HopPmaJ(Pto) is a bacterial type III effector, studied here as the target of a series of nanobody variants.

Target sequence: MHQEPFLQALRQAPEGQTFQATQAFIDTAFHYRPTRFSNGPLVNEAGKNEGSCKIFAMALLLGLSESECLQCFGDYYRIDVLDNPQAKDHANIRQFIKTGYAGLQFDEPALRLRNSPESR

Starting nanobody: EVQLVESGGGVVQPGGSLRLSCAASGFTSDDLFMYWYRQAAGIERELIASITFLGAARYVDSVKGRFTISRDNSENTMYLQMNSLRAEDTGLYYCAAGSILALRPEDISYWGQGTLVTVSS

Predicted starting complex, target first:
């Protein structure tokens, strides 16, 4: 489990977190399984919106605040969503702003630790 | 067979402390989500605290600052330290576990038998 450098960087400079760095961390730390998940009224079928699926699952596992979770989307959140509040893109980010973790539900675990004793 | 066994319940005065334990057996994985639920007489079970297999703890507001959930990754054992106990904390405390994050009792895969906590007034 090598989550501490990622958490430290996010917490020290949240507005510097990029979507690409977040995805790289997730892909290094976890095995991903495409998973159906709901986000308030939005239903995301397995294999759809995989960036959101990975980030939301990782954020729940690491105990990120909702603000920290949003920062993990990088400029998709900070520019595309925040600077364009009437746009319809990035529906999962826009919905998470409204309902947070309380609106998330996964059908199956989307992320499993690499080299977990159970998985080996 | 999967089992969850709670211990540490008892009778305490208001303001007192108790430490509950939940020993998990029959699992070969440390990737479980674990929970404490409580049930007062005549009410549905309510989630009070959860902990992920990475150690991220979450609490409902009514216990925040008074209760601390923790887990021992090497022993598949979860603890609940309860401080500043109040009469409304009286109830049956259940250990629970599952492979996904579950916010409702019906989504929980495994339940313990419960341990009784009585805060006498």
């Amino acid at each position: 489990m090598h989550q501490e450098p990622f958490l430290q960087a996010l917490r020290q400079a949240p507005e510097g977190q990029t979507f690409q760095a977040t995805q790289a961390f997730i892909d290094t730390a976890f095995h991903y399984r495409p998973t159906r998940f709901s986000n308030g009224p939005l239903v995301n079928e397995a294999g759809k919106n995989e960036g959101s699926c990975k980030i939301f699952a990782m954020a729940l596992l690491l105990g990120l605040s909702e603000s920290e979770c949003l920062q993990c989307f990088g400029d998709y959140y900070r520019i595309d969503v925040l600077d364009n509040p009437q746009a319809k893109d990035h529906a999962n980010i826009r919905q998470f702003i409204k309902t947070g973790y309380a609106g998330l539900q996964f059908d199956e675990p989307a992320l499993r630790l690499r080299n977990s004793p159970e998985s080996r | 067979e999967v089992q969850l066994v709670e211990s540490g319940g008892g009778v305490v005065q208001p303001g007192g402390s108790l430490r509950l334990s939940c020993a998990a057996s029959g699992f070969t994985s440390d990737d479980l989500f674990m929970y404490w639920y409580r049930q007062a007489a005549g009410i549905e079970r309510e989630l009070i605290a959860s902990i992920t297999f990475l150690g991220a703890a979450r609490y409902v507001d009514s216990v925040k600052g008074r209760f601390t959930i923790s887990r021992d990754n090497s022993e598949n054992t979860m603890y609940l330290q309860m401080n500043s106990l109040r009469a409304e904390d009286t109830g049956l405390y259940y250990c629970a576990a599952g492979s996904i994050l579950a916010l409702r009792p019906e989504d929980i895969s495994y339940w313990g038998q419960g341990t009784l906590v009585t805060v006498s007034s």

The site combines a helical run of leucines, Leu60, Leu61 and Leu62, with loop residues that include Phe30, Glu108, Pro109 and Leu113. All structures and outcomes are computed rather than measured, with effects on binding inferred from modelled complexes. Each trial mutates the parent, meaning the best design so far. Numbering is sequential along each chain and follows no antibody scheme.

## Trial 1: L54S

Binder Leu54, in CDR2, rests against target Phe30, Leu61 and Leu113. The predicted outcome of L54S for engagement of the target is a large loss. The variant cannot be placed reliably, but serine is probably too small and polar to cover this hydrophobic cluster.

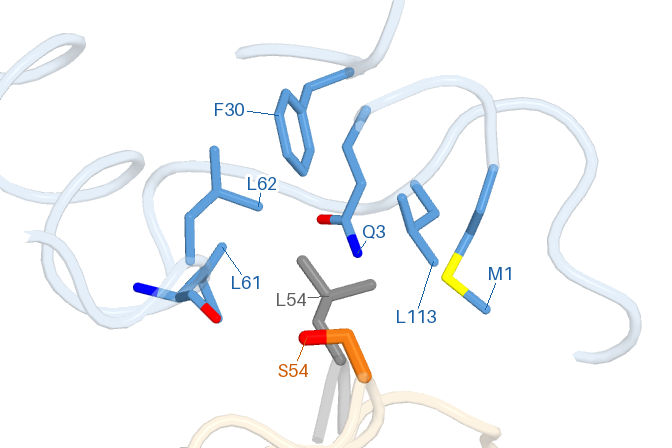
L54S overlaid on the parent's pose, with the old side chain gray, the new one orange and target residues, including Phe30, Leu61 and Leu113, blue. In every panel, a dashed line is a polar contact in that particular model; the text follows the consensus of the predictions, so the two can differ.

## Trial 2: S99Y

Binder Ser99, in CDR3, only grazes target Pro109. What S99Y does is reduce predicted binding. No dependable pose emerges, though one possibility is that an aromatic ring needs more room than this position offers.

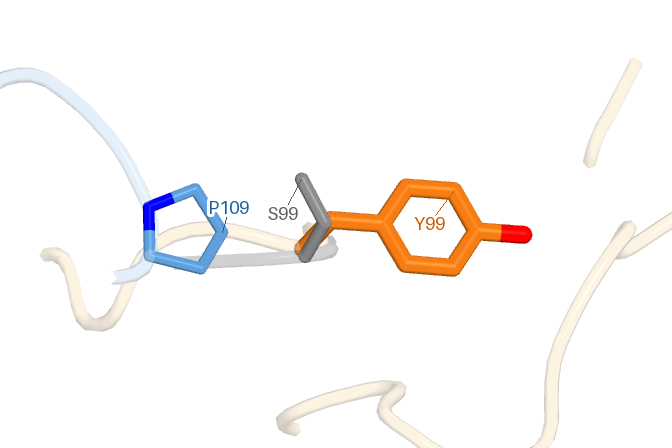
S99Y beside target Pro109.

## Trial 3: T52V+A56L

In CDR2, binder Thr52 touches target Leu61 and hydrogen-bonds to its backbone, while binder Ala56 meets target Leu62. As far as modelled binding goes, T52V+A56L is detrimental. The new contacts are uncertain. Valine lacks threonine's hydrogen-bonding hydroxyl and leucine may crowd the helix, so either mutation could be responsible.

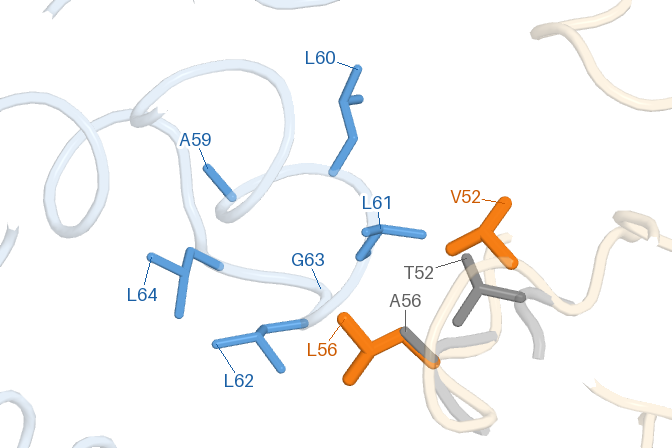
T52V+A56L overlaid on the parent's pose, with target Ala59 through Leu64.

## Trial 4: R58V

Binder Arg58, in CDR2, donates a hydrogen bond to the backbone of target Leu60. Versus the parent, R58V is predicted to bind far worse. Although the model settles on no clear arrangement, a short, nonpolar valine cannot supply that bond, which plausibly accounts for the loss.

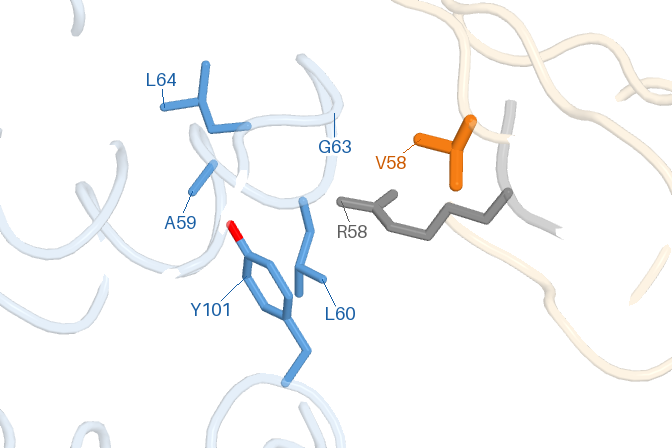
R58V with target Ala59, Leu60, Gly63 and Leu64.

## Trial 5: L101F

Binder Leu101, in CDR3, lies against target Leu60. Introducing L101F is expected to raise binding, and the variant replaces the starting design as the parent. Phenylalanine keeps the same partner, and its broader ring may bury the target leucine more fully.

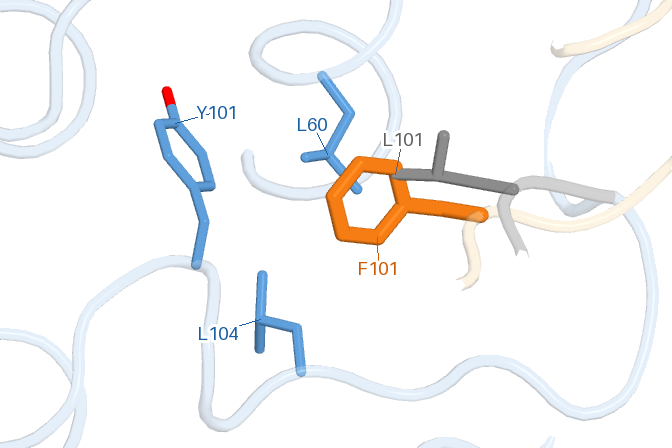
L101F with target Leu60, Tyr101 and Leu104.

## Trial 6: R58L+F101Y

Binder Arg58 now hydrogen-bonds to the backbone of target Leu60 and Leu64 and touches Gly63, while binder Phe101 covers target Leu60. The computed outcome of R58L+F101Y is a large loss of binding, and no reliable pose is found. Removing arginine may be enough, as R58V suggests, so the effect of the tyrosine hydroxyl remains unknown.

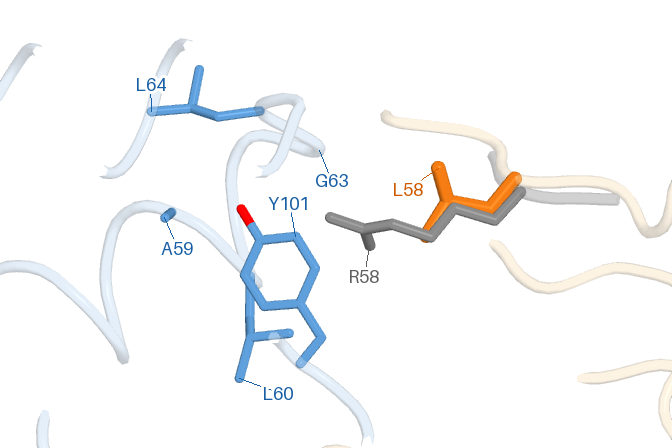
R58L with target Leu60, Gly63 and Leu64.

## Trial 7: I100R

Binder Ile100, in CDR3, sits against target Glu108 and Pro109. The effect of I100R is to reduce modelled binding. Arginine hydrogen-bonds to the backbone of target Phe106 and lies along Asp107 and Glu108, but gives up Pro109. Compact nonpolar contact with the proline appears to be worth more than the new bond, even with acidic residues near the added positive charge.

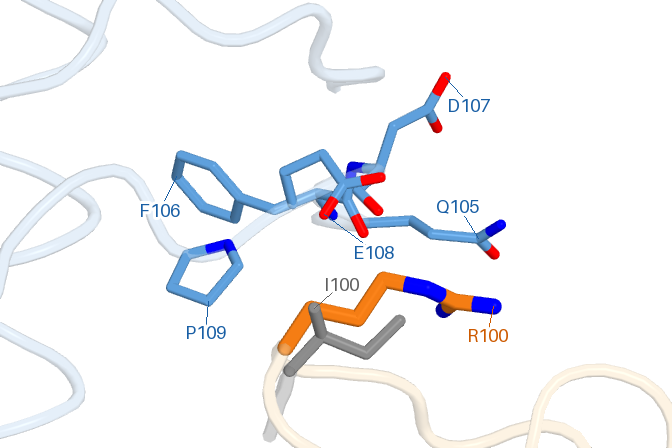
I100R with target Gln105 through Pro109.

## Trial 8: L32Y+F53I

Binder Leu32, in CDR1, has no consistent partner, while binder Phe53, in CDR2, contacts target Leu61 and Leu113. For predicted binding, L32Y+F53I is beneficial, and both mutations are carried forward.

The new Tyr32 lies against target Leu61 and Arg112 and hydrogen-bonds to the backbone of Leu113, while the smaller Ile53 retains only target Leu113. Binder Asp30 also gains a salt bridge with target Arg112. Tyrosine may take over surface vacated by phenylalanine while adding a polar anchor, but this trial does not separate the two mutations.

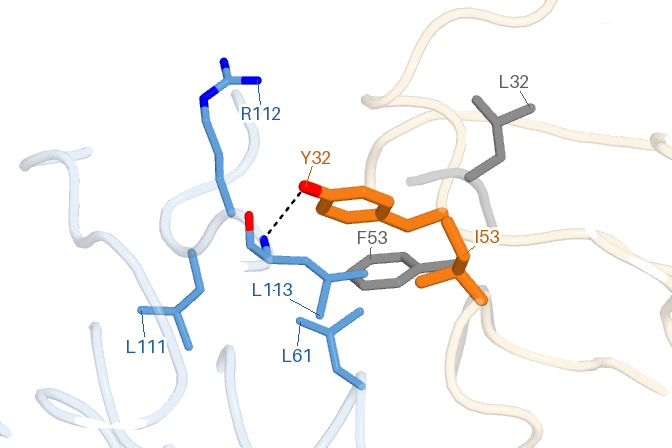
L32Y+F53I with target Leu61, Arg112 and Leu113.

## Trial 9: F101L

Binder Phe101 still rests on target Leu60, and F101L restores the starting residue. Versus the parent, this variant is predicted to bind far worse. Leucine also reaches Leu60, and binder Leu54 gains contact with target Leu62, but binder Arg58 loses a hydrogen bond to the backbone of target Ala59. The ring may therefore help seat CDR2 as well as bury surface.

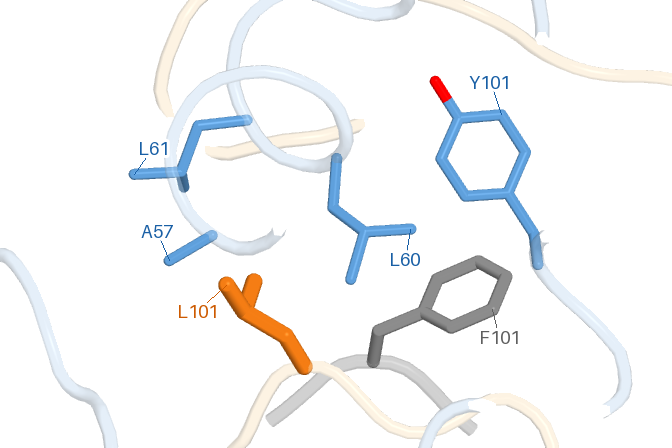
F101L with target Leu60, Leu61 and Tyr101.

## Trial 10: D31L

Binder Asp31, in CDR1, makes no lasting contact with the target. Introducing D31L is expected to raise binding, and this variant becomes the parent. Leucine finds no regular partner either, so the contacts do not explain the gain. An indirect effect on loop shape or charge is possible.

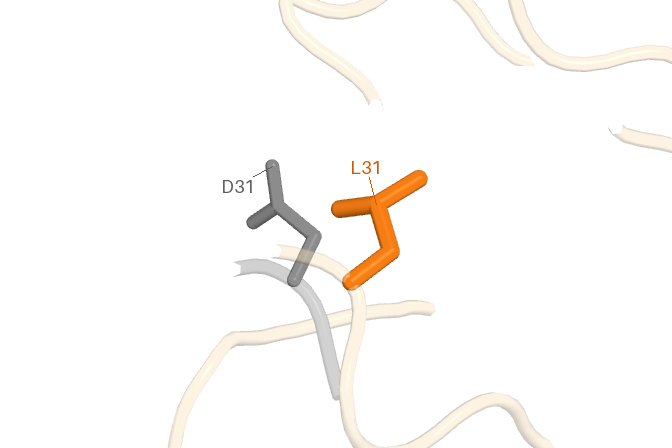
D31L, with no target residue close enough to be drawn.

## Trial 11: L54I+R58T

Binder Leu54 contacts target Phe30, Leu61 and Leu113, while binder Arg58 touches target Gly63 and hydrogen-bonds to the backbone of Ala59, Leu60 and Leu64. The predicted outcome of L54I+R58T for engagement of the target is a large loss. The variant's placement is unresolved. Threonine is probably too short to replace arginine's bonds, and whether isoleucine adds to the cost cannot be determined.

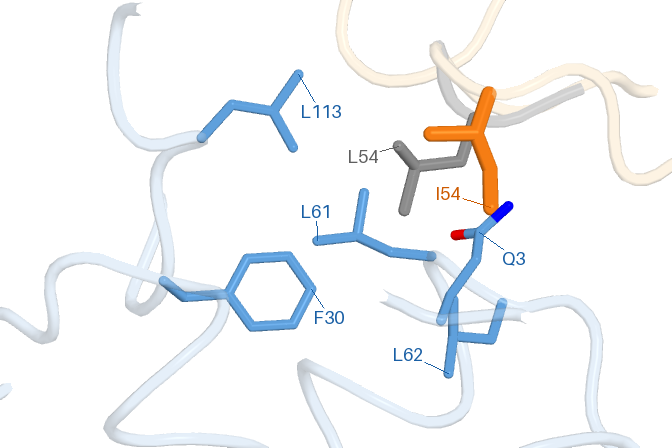
L54I overlaid on the parent's pose, with target Phe30, Leu61 and Leu113.

## Trial 12: Y32L+F101L

Binder Tyr32 contacts target Leu61, Arg112 and Leu113, hydrogen-bonding to the backbone of the last, and binder Phe101 meets target Leu60 and Tyr101. What Y32L+F101L does is reduce computed binding.

Binder Leu32 now touches target Leu61 and Pro109 without the hydrogen bond, and binder Leu101 only brushes target Leu60. Elsewhere, binder Leu54 gains a backbone hydrogen bond to target Gln3 and contact with Leu62, and binder Ser99 settles against target Pro109. These gains apparently fall short of replacing the aromatic residues. The loss is milder than for F101L alone in the previous parent, suggesting that the effects depend on context.

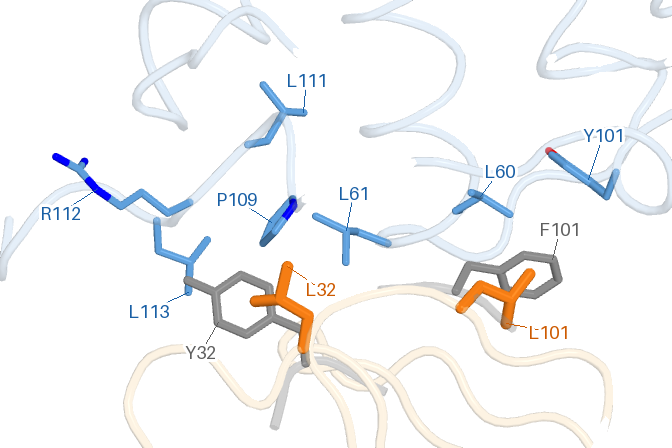
Y32L+F101L with target Leu60, Leu61, Tyr101, Pro109, Arg112 and Leu113.

## Trial 13: I53L+S99D

Binder Ile53 leans on target Leu113, and binder Ser99 just reaches target Pro109. As far as predicted binding goes, I53L+S99D is strongly detrimental. The nanobody shifts on the target, leaving its Leu53 without a stable partner and its Asp99 only skimming the proline. Altered branching may spoil the fit at position 53, or aspartate may be repelled by target Asp107 and Glu108, but neither effect is isolated.

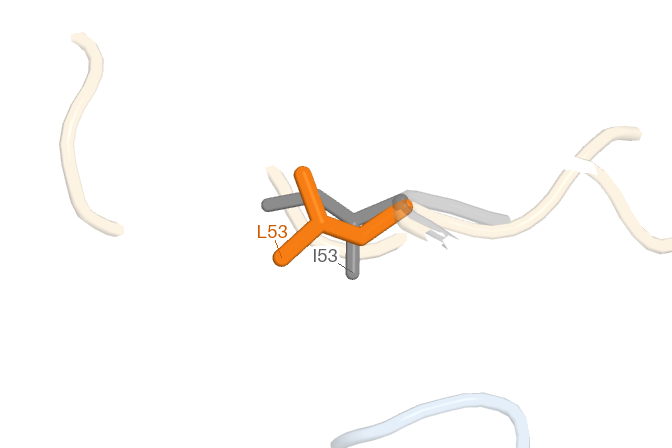
I53L with the parent overlaid on the new pose and no target residue near enough to be drawn.

## Trial 14: I53V

The mutation I53V shortens binder Ile53, which contacts target Leu113. Versus the parent, the variant is predicted to bind about equally well, and the parent is retained. Valine preserves both the contact and the branching at the beta carbon, so isoleucine's extra carbon seems dispensable.

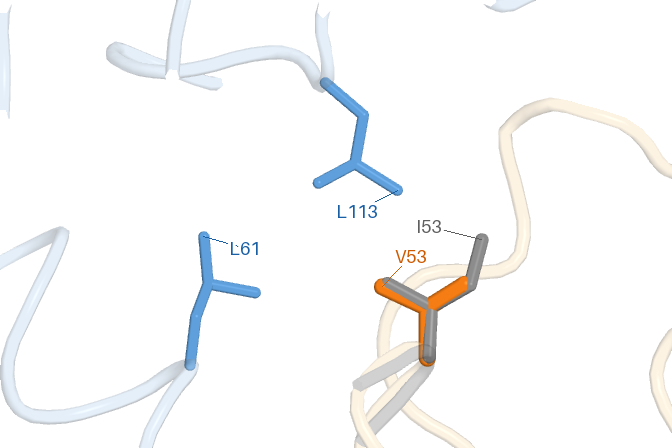
I53V with target Leu61 and Leu113.

## Trial 15: T52S+I100V

Binder Thr52 touches target Leu61 and bonds to its backbone, while binder Ile100 meets target Glu108 and Pro109. Introducing T52S+I100V is expected to leave binding essentially intact, and the parent stays unchanged.

Both new residues keep those interactions, and valine adds target Phe106. Binder Ser99 gains firmer contact with target Pro109, whereas binder Tyr32 and Phe101 lose their packing against target Leu113 and Tyr101, respectively. Keeping a hydroxyl at position 52 and a branched nonpolar group at 100 probably preserves what matters.

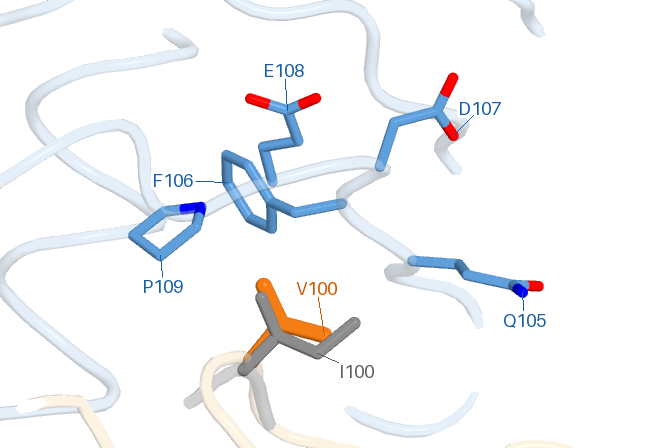
I100V with target Phe106, Glu108 and Pro109.

## The final design and the target's preferences

The best design carries D31L+L32Y+F53I+L101F. Its interface is modelled with confidence, and its predicted binding is far better than that of the starting nanobody.

Final sequence: EVQLVESGGGVVQPGGSLRLSCAASGFTSDLYFMYWYRQAAGIERELIASITILGAARYVDSVKGRFTISRDNSENTMYLQMNSLRAEDTGLYYCAAGSIFALRPEDISYWGQGTLVTVSS

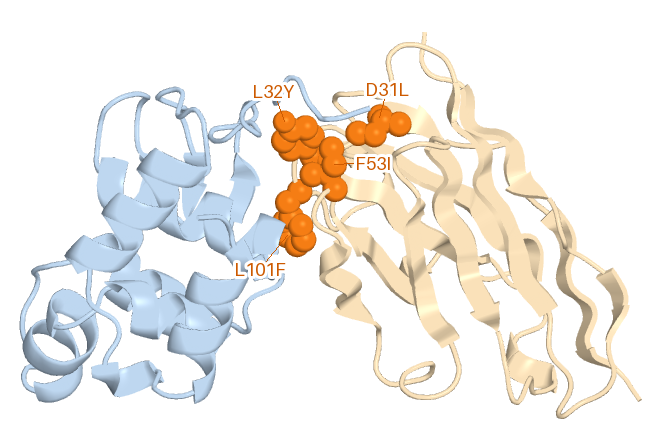
The final complex, with the target pale blue, the binder pale orange and side chains that differ from the start as orange spheres.

The predictions favor a binder that covers the target's leucines with hydrophobic side chains and hydrogen-bonds to the adjacent backbone. Single mutations give the clearest support to binder Leu54 against target Phe30, Leu61 and Leu113, to binder Arg58 as a long donor reaching the end of the helix, and to binder Phe101 as a ring over target Leu60. Paired mutations point less directly to tyrosine at binder position 32, accompanied by the salt bridge from binder Asp30 to target Arg112, and to a small hydroxyl-bearing residue at 52. Isoleucine or valine suits binder positions 53 and 100, and leucine is favored over aspartate at 31 for reasons the contacts do not reveal.

On the binder, the predictions disfavor a small polar residue at 54, shorter replacements for Arg58, leucine at 101, arginine at 100 and tyrosine at 99. The pairs T52V+A56L and I53L+S99D are also disfavored, although the mutation responsible in each remains uncertain.